# Fitting a minibinder to the nonpolar face of Rpo11

This site poses a problem of mixed chemistry: leucines, isoleucines and valines line the target's helices and strands, with glutamates and lysines close by. A binder has to cover the greasy surface without stranding those charges away from water.

The target is DNA-directed RNA polymerase subunit Rpo11 from a Candidatus Bathyarchaeota archaeon: MRVVYRSRGKGEAELEIHGETHTVLNLLVNYLNQKLEKGYAAYRIDHPLKQEAVLYVNAGGKNPKDALVKTIKDLIKDLEELEKEISEAAGKPGAEAP

The starting minibinder has 81 residues: HHNLSHLSSTSLAIMKALIKLKMPVKKVKFKMKRIMIRLMTQGSPKLQAKLEAKAEAEEAREMAELEAEMAEVEAAMAANQ

A model of the two together, with the target as the first chain:
């Protein structure tokens, strides 16, 4: 997987992702659109068979790199909570350790 | 309260997306970590390589732990049938 961040100025950026990332892009775009108050995100797939994609971010006047990093951290945290919830549903005692 | 029907609304939305894409939660988590590392260390290839190696080692440990736990569960189920 190769990742290239390109600032477009004025609170805009593109994140180029090469390799396997379609699942990741879809989740990340959804999270960005939930967190951005005055901006938006979208992605396009340039070559579906080559897994070449571009994520566009308009951070609404904020720094788009900072918005991306914060959103990814939030998503990782929510994924960790989901793992815990799955373990609890499966009846694993360690998931609810004191 | 104690099965998948009680997932938080956030967790349910993520689970629905991952089921549609047929990807394990843990795999998506570590893909996100690698994207974050590359985003934060662009232009610093030594630091990027170090942090990616650390994340890969963490992923390998977590996957091995999960496999060991599943093996224990399977053995316990077989012994108690």
């Amino acid at each position: 997987m190769r990742v290239v961040y390109r600032s477009r100025g004025k609170g805009e950026a593109e994140l180029e992702i090469h390799g396997e990332t379609h699942t990741v892009l879809n989740l990340l775009v959804n999270y960005l659109n939930q967190k951005l108050e005055k901006g938006y995100a979208a992605y396009r797939i340039d070559h579906p068979l080559k897994q070449e994609a571009v994520l566009y971010v308009n951070a609404g006047g904020k720094n788009p790199k900072d918005a991306l990093v914060k959103t990814i951290k939030d998503l990782i945290k929510d994924l960790e909570e989901l793992e815990k919830e799955i373990s609890e549903a499966a009846g694993k005692p360690g998931a609810e350790a004191p | 309260h104690h099965n998948l029907s009680h997932l938080s609304s956030t967790s349910l939305a993520i689970m629905k997306a991952l089921i549609k894409l047929k990807m394990p939660v843990k795999k998506v988590k570590f893909k996100m970590k690698r994207i974050m590392i590359r985003l934060m260390t662009q232009g610093s290839p030594k630091l990027q390589a170090k942090l990616e190696a650390k994340a890969e080692a963490e992923e390998a440990r977590e996957m091995a732990e999960l496999e060991a736990e599943m093996a224990e569960v399977e053995a316990a189920m077989a012994a108690n049938q």

Every structure and binding effect here is computed, not measured. Mutations are always in the binder, and each trial is made on the best design so far, called the template.

## Trial 1: K26G/R38E

In the binder's first helix, K26 forms a salt bridge with target E83, while R38 hydrogen-bonds to the backbone of target M1 and leans on target V3. Once K26G/R38E is adopted, the binder is predicted to bind more loosely, so the template stands.

G26 only grazes E83, and E38 keeps V3 but loses the hydrogen bond. Either loss could matter, as could glycine's tendency to weaken helices.

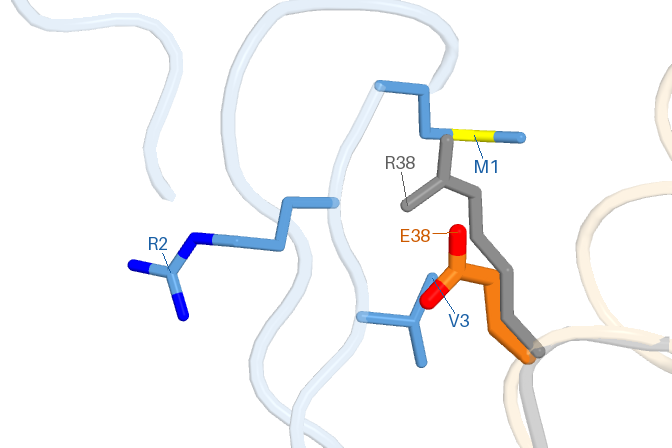
R38E beside target M1, R2 and V3, with the old side chain gray, the new one orange and target residues blue. Here and below, any dashes link polar atoms that lie close in one sampled model; some don't hold up in repeat predictions, and the text doesn't count them.

## Trial 2: Q42R

Q42, in the loop after the first helix, rests on target Y5 and hydrogen-bonds to its backbone. Were the binder to take on Q42R, the predicted result would be improved binding, and this becomes the template.

R42 stays on Y5 but loses the hydrogen bond and approaches the like-charged target K65, so local contacts don't explain the gain. The pose shifts, however: binder L18 reaches target I86, A89 and A90, while binder L7, T10 and S11 lose contacts with target D78 or E85. That reseating may be the benefit.

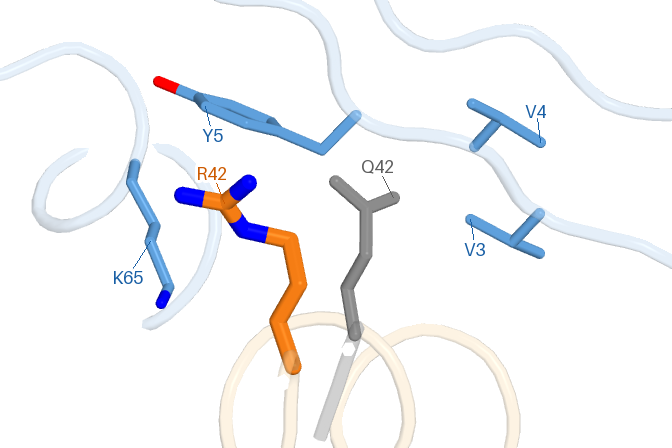
Q42R with target V3, V4, Y5 and K65.

## Trial 3: K31R

K31 forms a salt bridge with target E20. With K31R, predicted binding stays put, and so does the template.

Arginine keeps the bridge and adds contact with target V24, apparently an equivalent way of supplying the charge.

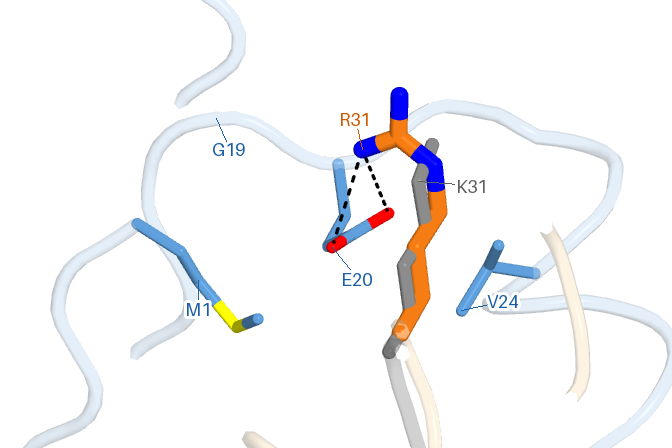
K31R with target M1, E20 and V24.

## Trial 4: L18V

L18 lies against target I86, A89 and A90. The L18V variant should bind about as well as the template, and is not kept.

Valine still reaches I86 and A90, suggesting that the A89 contact is dispensable.

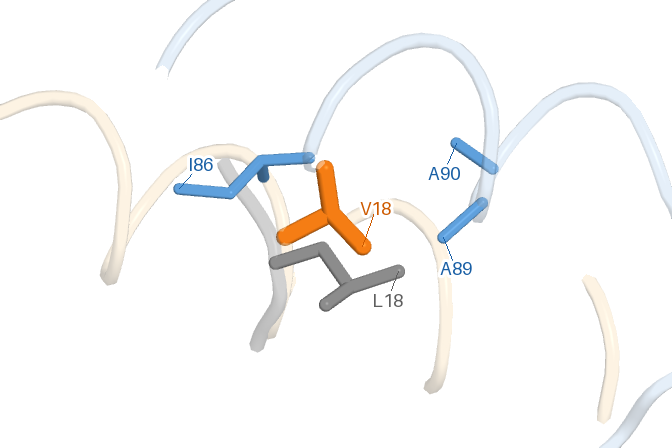
L18V with target I86, A89 and A90.

## Trial 5: V25F/V28F

In the middle of the first helix, V25 sits against target L79, L82 and E83, while V28 just brushes target L27 and L79. Once both become phenylalanine, modelled binding is far looser, and the pair is dropped.

F25 keeps L79 and L82 but loses E83, and F28 meets target V24, L27, L75 and L79. Extra nonpolar contact evidently isn't enough. Rigid rings may be too bulky for this seam, though neither is tested alone.

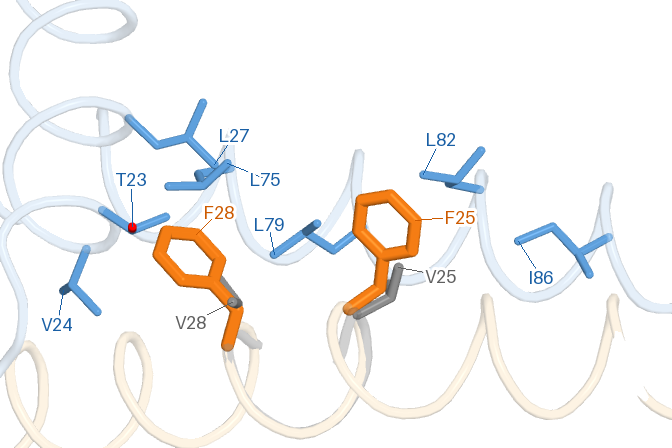
V25F/V28F with target V24, L27, L75, L79 and L82.

## Trial 6: L18R/L21F

L18 covers target I86, A89 and A90, and L21 also touches I86. Were the binder to take on L18R/L21F, we would expect essentially unchanged binding, so the template remains.

Both new residues touch I86, and R18 reaches target S87. This end of the site probably has room for long side chains.

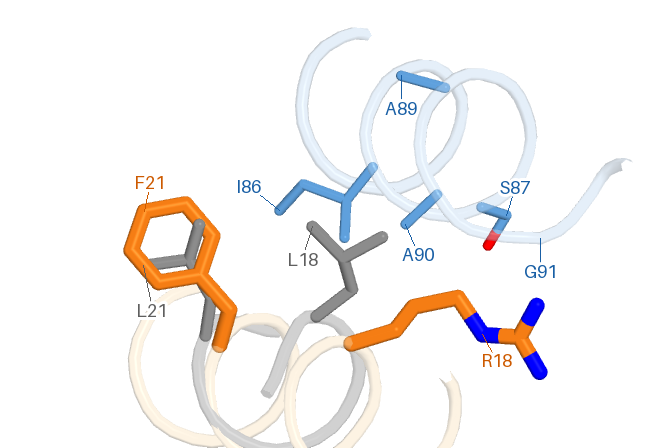
L18R/L21F with target I86, S87, A89 and A90.

## Trial 7: R34G/R42M

R34 lies along target M1, and R42 rests on target Y5 near K65. For R34G/R42M, computed binding goes down, and neither mutation is kept.

G34 hardly reaches M1. M42 touches Y5 and K65 without charge repulsion, yet binder L18 loses target I86, A89 and A90. That loss or the flexible glycine could be responsible.

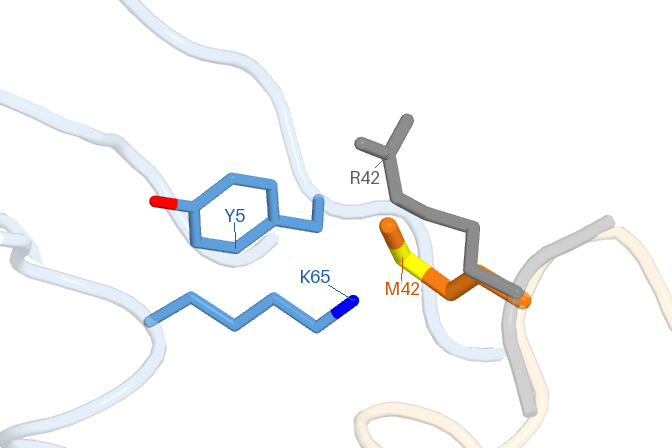
R42M with target Y5 and K65.

## Trial 8: S11K/K31A

S11 only skims target G94, while K31 pairs with target E20. The S11K/K31A variant should bind about as well as the template, which stays in place.

K11 finds no lasting partner, and A31 trades the salt bridge for contact with target V24. The bridge seems optional, perhaps because water competes for both charges.

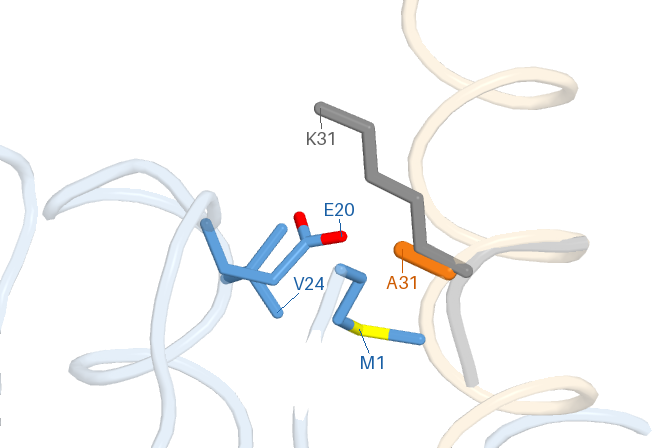
K31A with target M1, E20 and V24.

## Trial 9: R34E/R38E

R34 and R38 lie against target M1 and V3, respectively. Once both charges are reversed, the binder is predicted to bind far more loosely, and the variant is discarded.

The glutamates touch the same residues, but the pose shifts and binder L18 loses target I86, A89 and A90. Acidic side chains may suit this region, near target E20, poorly. R38E also appears in trial 1, but never alone, so its share is uncertain.

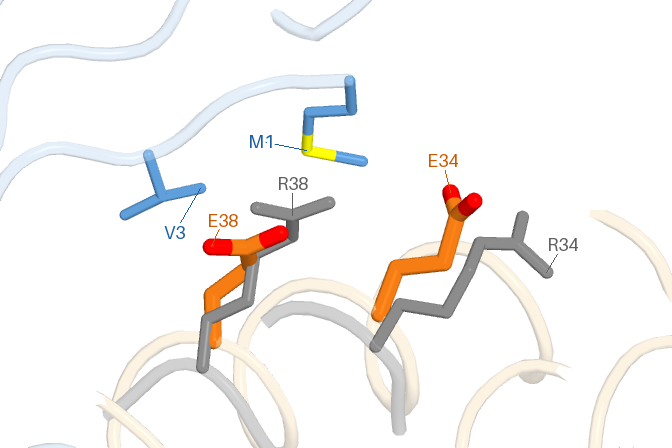
R34E/R38E with target M1 and V3.

## Trial 10: L18Q/M36L

L18 touches target I86, A89 and A90, and M36 spans target V69, I72, K73 and I76. Were the binder to take on L18Q/M36L, predicted binding would improve, and both are carried forward.

Q18 keeps I86 and A90 and adds a hydrogen bond to the I86 backbone. L36 gives up I76 but holds the rest with a less flexible, helix-friendly side chain. Either could help; the trial cannot separate them.

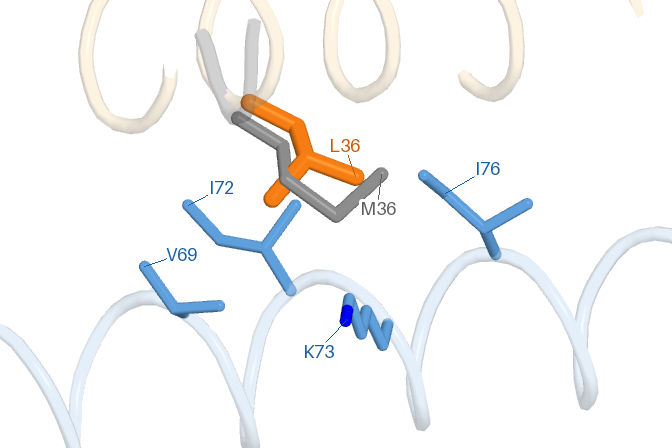
M36L with target V69, I72, K73 and I76.

## Trial 11: K31R

On the updated template, K31 still pairs with target E20. With K31R, modelled binding again stays put, and lysine is retained.

As in trial 3, arginine keeps the bridge and adds target V24 without evident benefit.

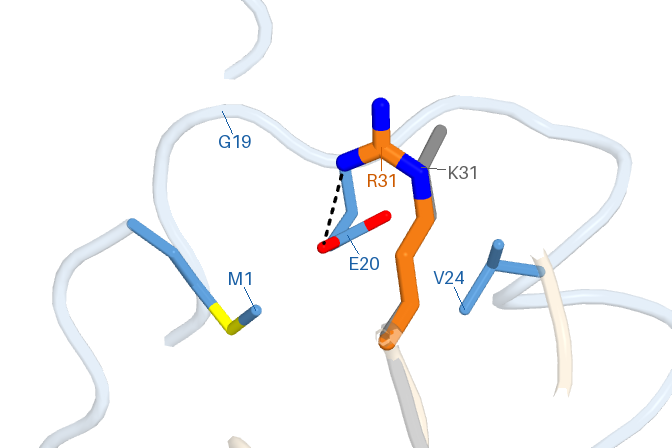
K31R with target M1, E20 and V24.

## Trial 12: I35L

I35 sits against target M1 and I72. The I35L variant should bind about as well as the template, and is set aside.

Leucine adds target V3, while binder L39 loses target V69. Either isomer seems to cover this nonpolar patch adequately.

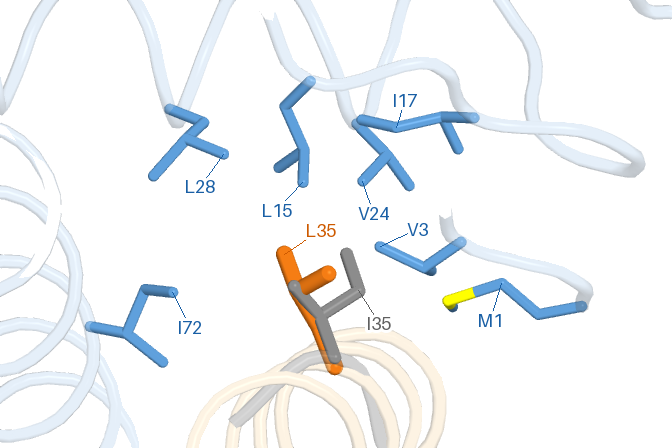
I35L with target M1, V3 and I72.

## Trial 13: I14R

I14 has no persistent target contact. Once I14R is adopted, the binder is expected to bind as before, so the template stands.

R14 only grazes target E96, probably too little to count. Binder Q18 loses its hydrogen bond to target I86 without apparent cost, which cautions against crediting that bond for trial 10.

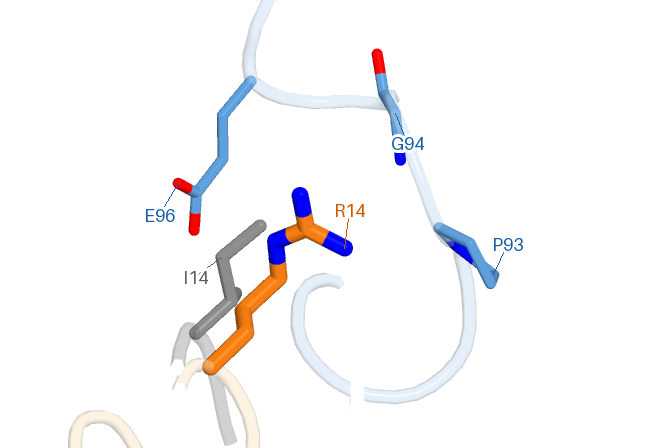
I14R with target P93, G94 and E96.

## Trial 14: L39I

L39 touches target Y5 and V69, and its backbone hydrogen-bonds to target K65. Were the binder to take on L39I, predicted binding would barely change, so leucine stays.

I39 instead meets target L15, K65 and L68, while binder R42 gains a hydrogen bond to the Y5 backbone. This looks like an even trade.

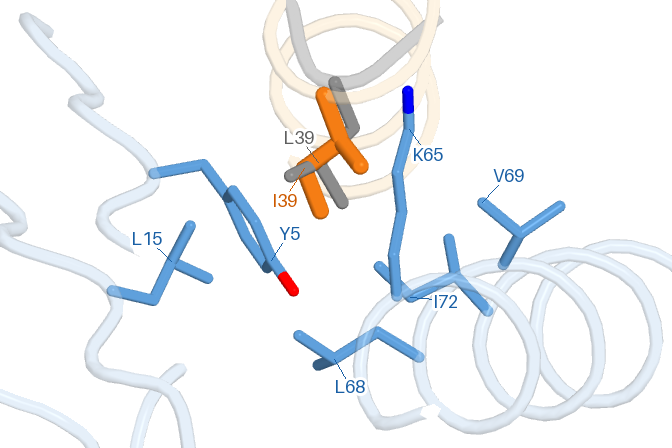
L39I with target Y5, L15, K65, L68 and V69.

## Trial 15: I14R/R42Q

I14 has no regular partner, and R42 lies on target Y5 near K65. For I14R/R42Q, computed binding holds steady, and the template is unchanged.

R14 just brushes target A90. Q42 regains the hydrogen bond to the Y5 backbone and removes the like-charge pairing, perhaps making up for the lost arginine.

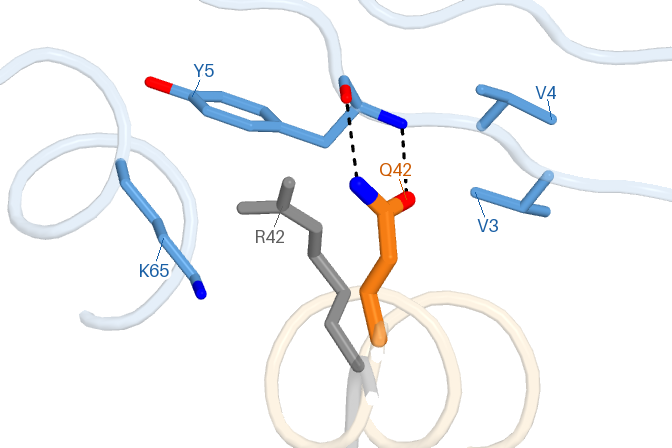
R42Q with target V3, V4, Y5 and K65.

## Trial 16: K16R

K16 makes no sustained target contact. The K16R variant should match the template's binding, and is not kept.

Arginine finds no partner either, as fits a conservative swap outside the interface.

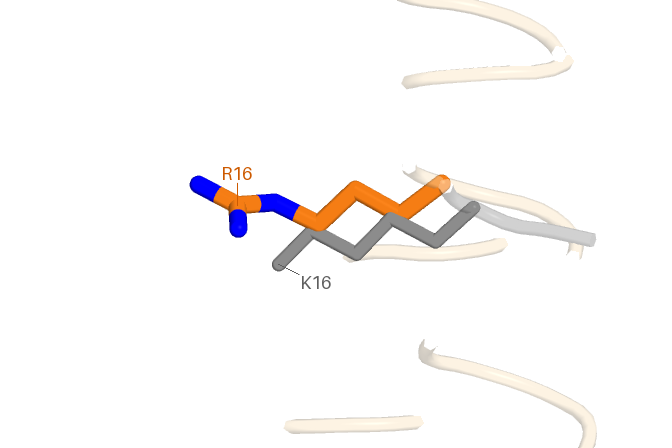
K16R, with no target residue close enough to be drawn.

## Trial 17: R42Q

R42, resting on target Y5 near K65, now changes alone. Once R42Q is adopted, the binder is predicted to bind as before, and arginine stays.

Q42 hydrogen-bonds to the Y5 backbone, and binder L39 gains packing against target K65 and L68. Arginine's advantage in trial 2 thus seems to depend on context, since it disappears with Q18 and L36 present.

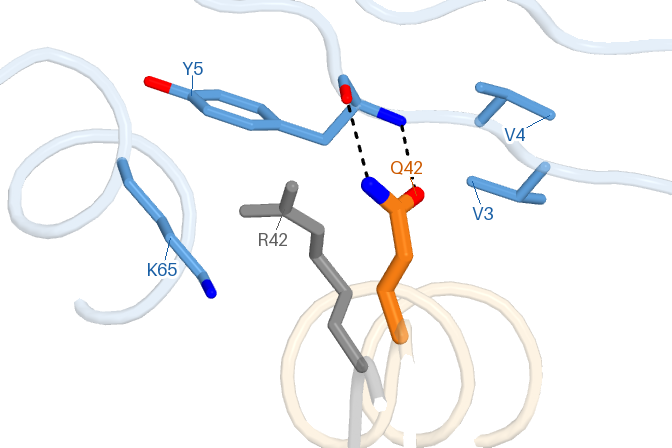
R42Q with target V3, V4, Y5 and K65.

## Trial 18: T10R

T10, early in the first helix, has no lasting target contact. Were the binder to take on T10R, we would expect no real change in binding, and the template remains.

R10 also stays unengaged, so its charge presumably has little to act on.

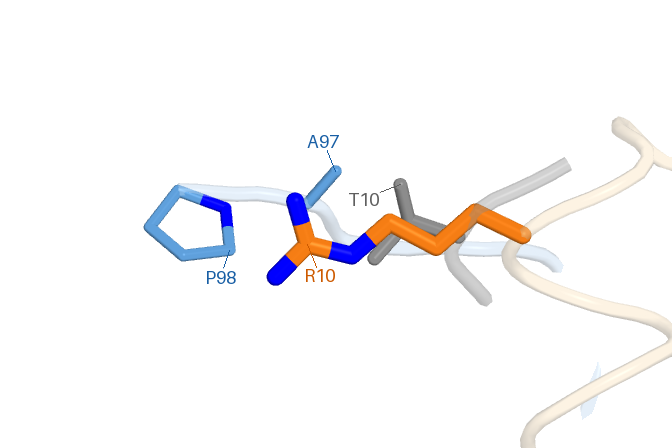
T10R with target A97 and P98.

## Trial 19: P24R/V28I

P24 has no steady partner, and V28 lightly touches target L27 and L79. With P24R/V28I, predicted binding stays put, and neither is kept.

R24 remains free, I28 meets target T23, and binder Q18 loses target I86. A little extra bulk at 28 seems tolerable, at least in this pairing.

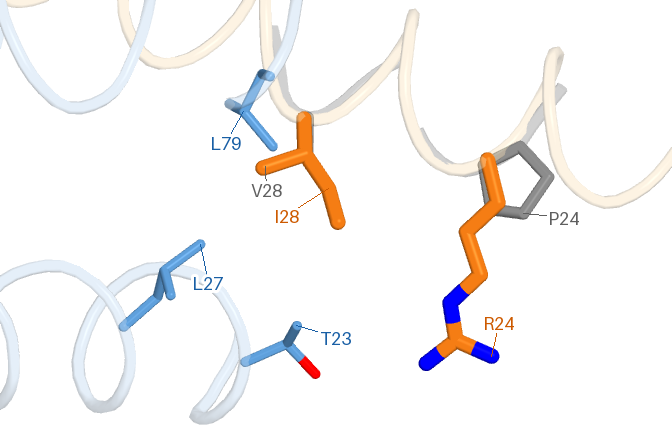
P24R/V28I with target T23, L27 and L79.

## What this target wants

The best design comes from trial 10 and carries L18Q, M36L and Q42R: HHNLSHLSSTSLAIMKAQIKLKMPVKKVKFKMKRILIRLMTRGSPKLQAKLEAKAEAEEAREMAELEAEMAEVEAAMAANQ

It is predicted to bind far better than the start, with a confidently modelled interface.

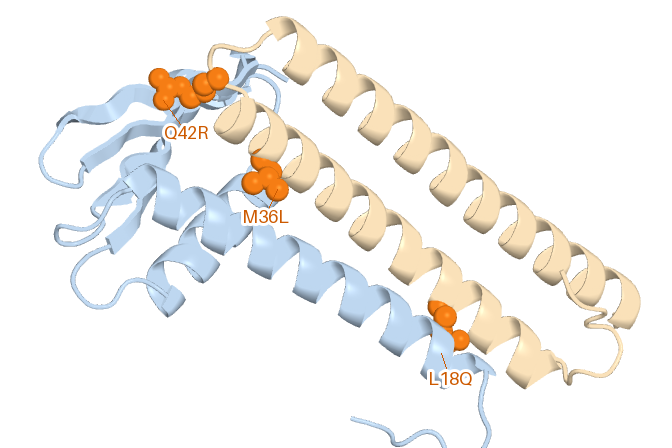
The final complex, with the target pale blue, the binder pale orange and side chains that differ from the start as orange spheres.

The predictions favor one long helix with flexible or medium-sized nonpolar side chains at binder positions 25, 32, 35, 36, 39 and 40, covering the target from L82 and L79 to I72, V69 and Y5. Leucine and isoleucine both serve at 35 and 39. Binder lysines 26, 29 and 33 pair with target E80 and E83, although their individual worth is untested, and the bridge from 31 to target E20 appears optional.

At one end, the favored designs keep position 18 by target I86 and A90, where several side chains fit. At the other, they keep arginines 34 and 38 on target M1 and V3, with arginine or glutamine at 42 on Y5. Added positive charge at 10, 11, 14 or 24 brings no predicted gain. The combinations to avoid, all judged as pairs, are phenylalanines at 25 and 28, glutamates at 34 and 38, K26G/R38E and R34G/R42M.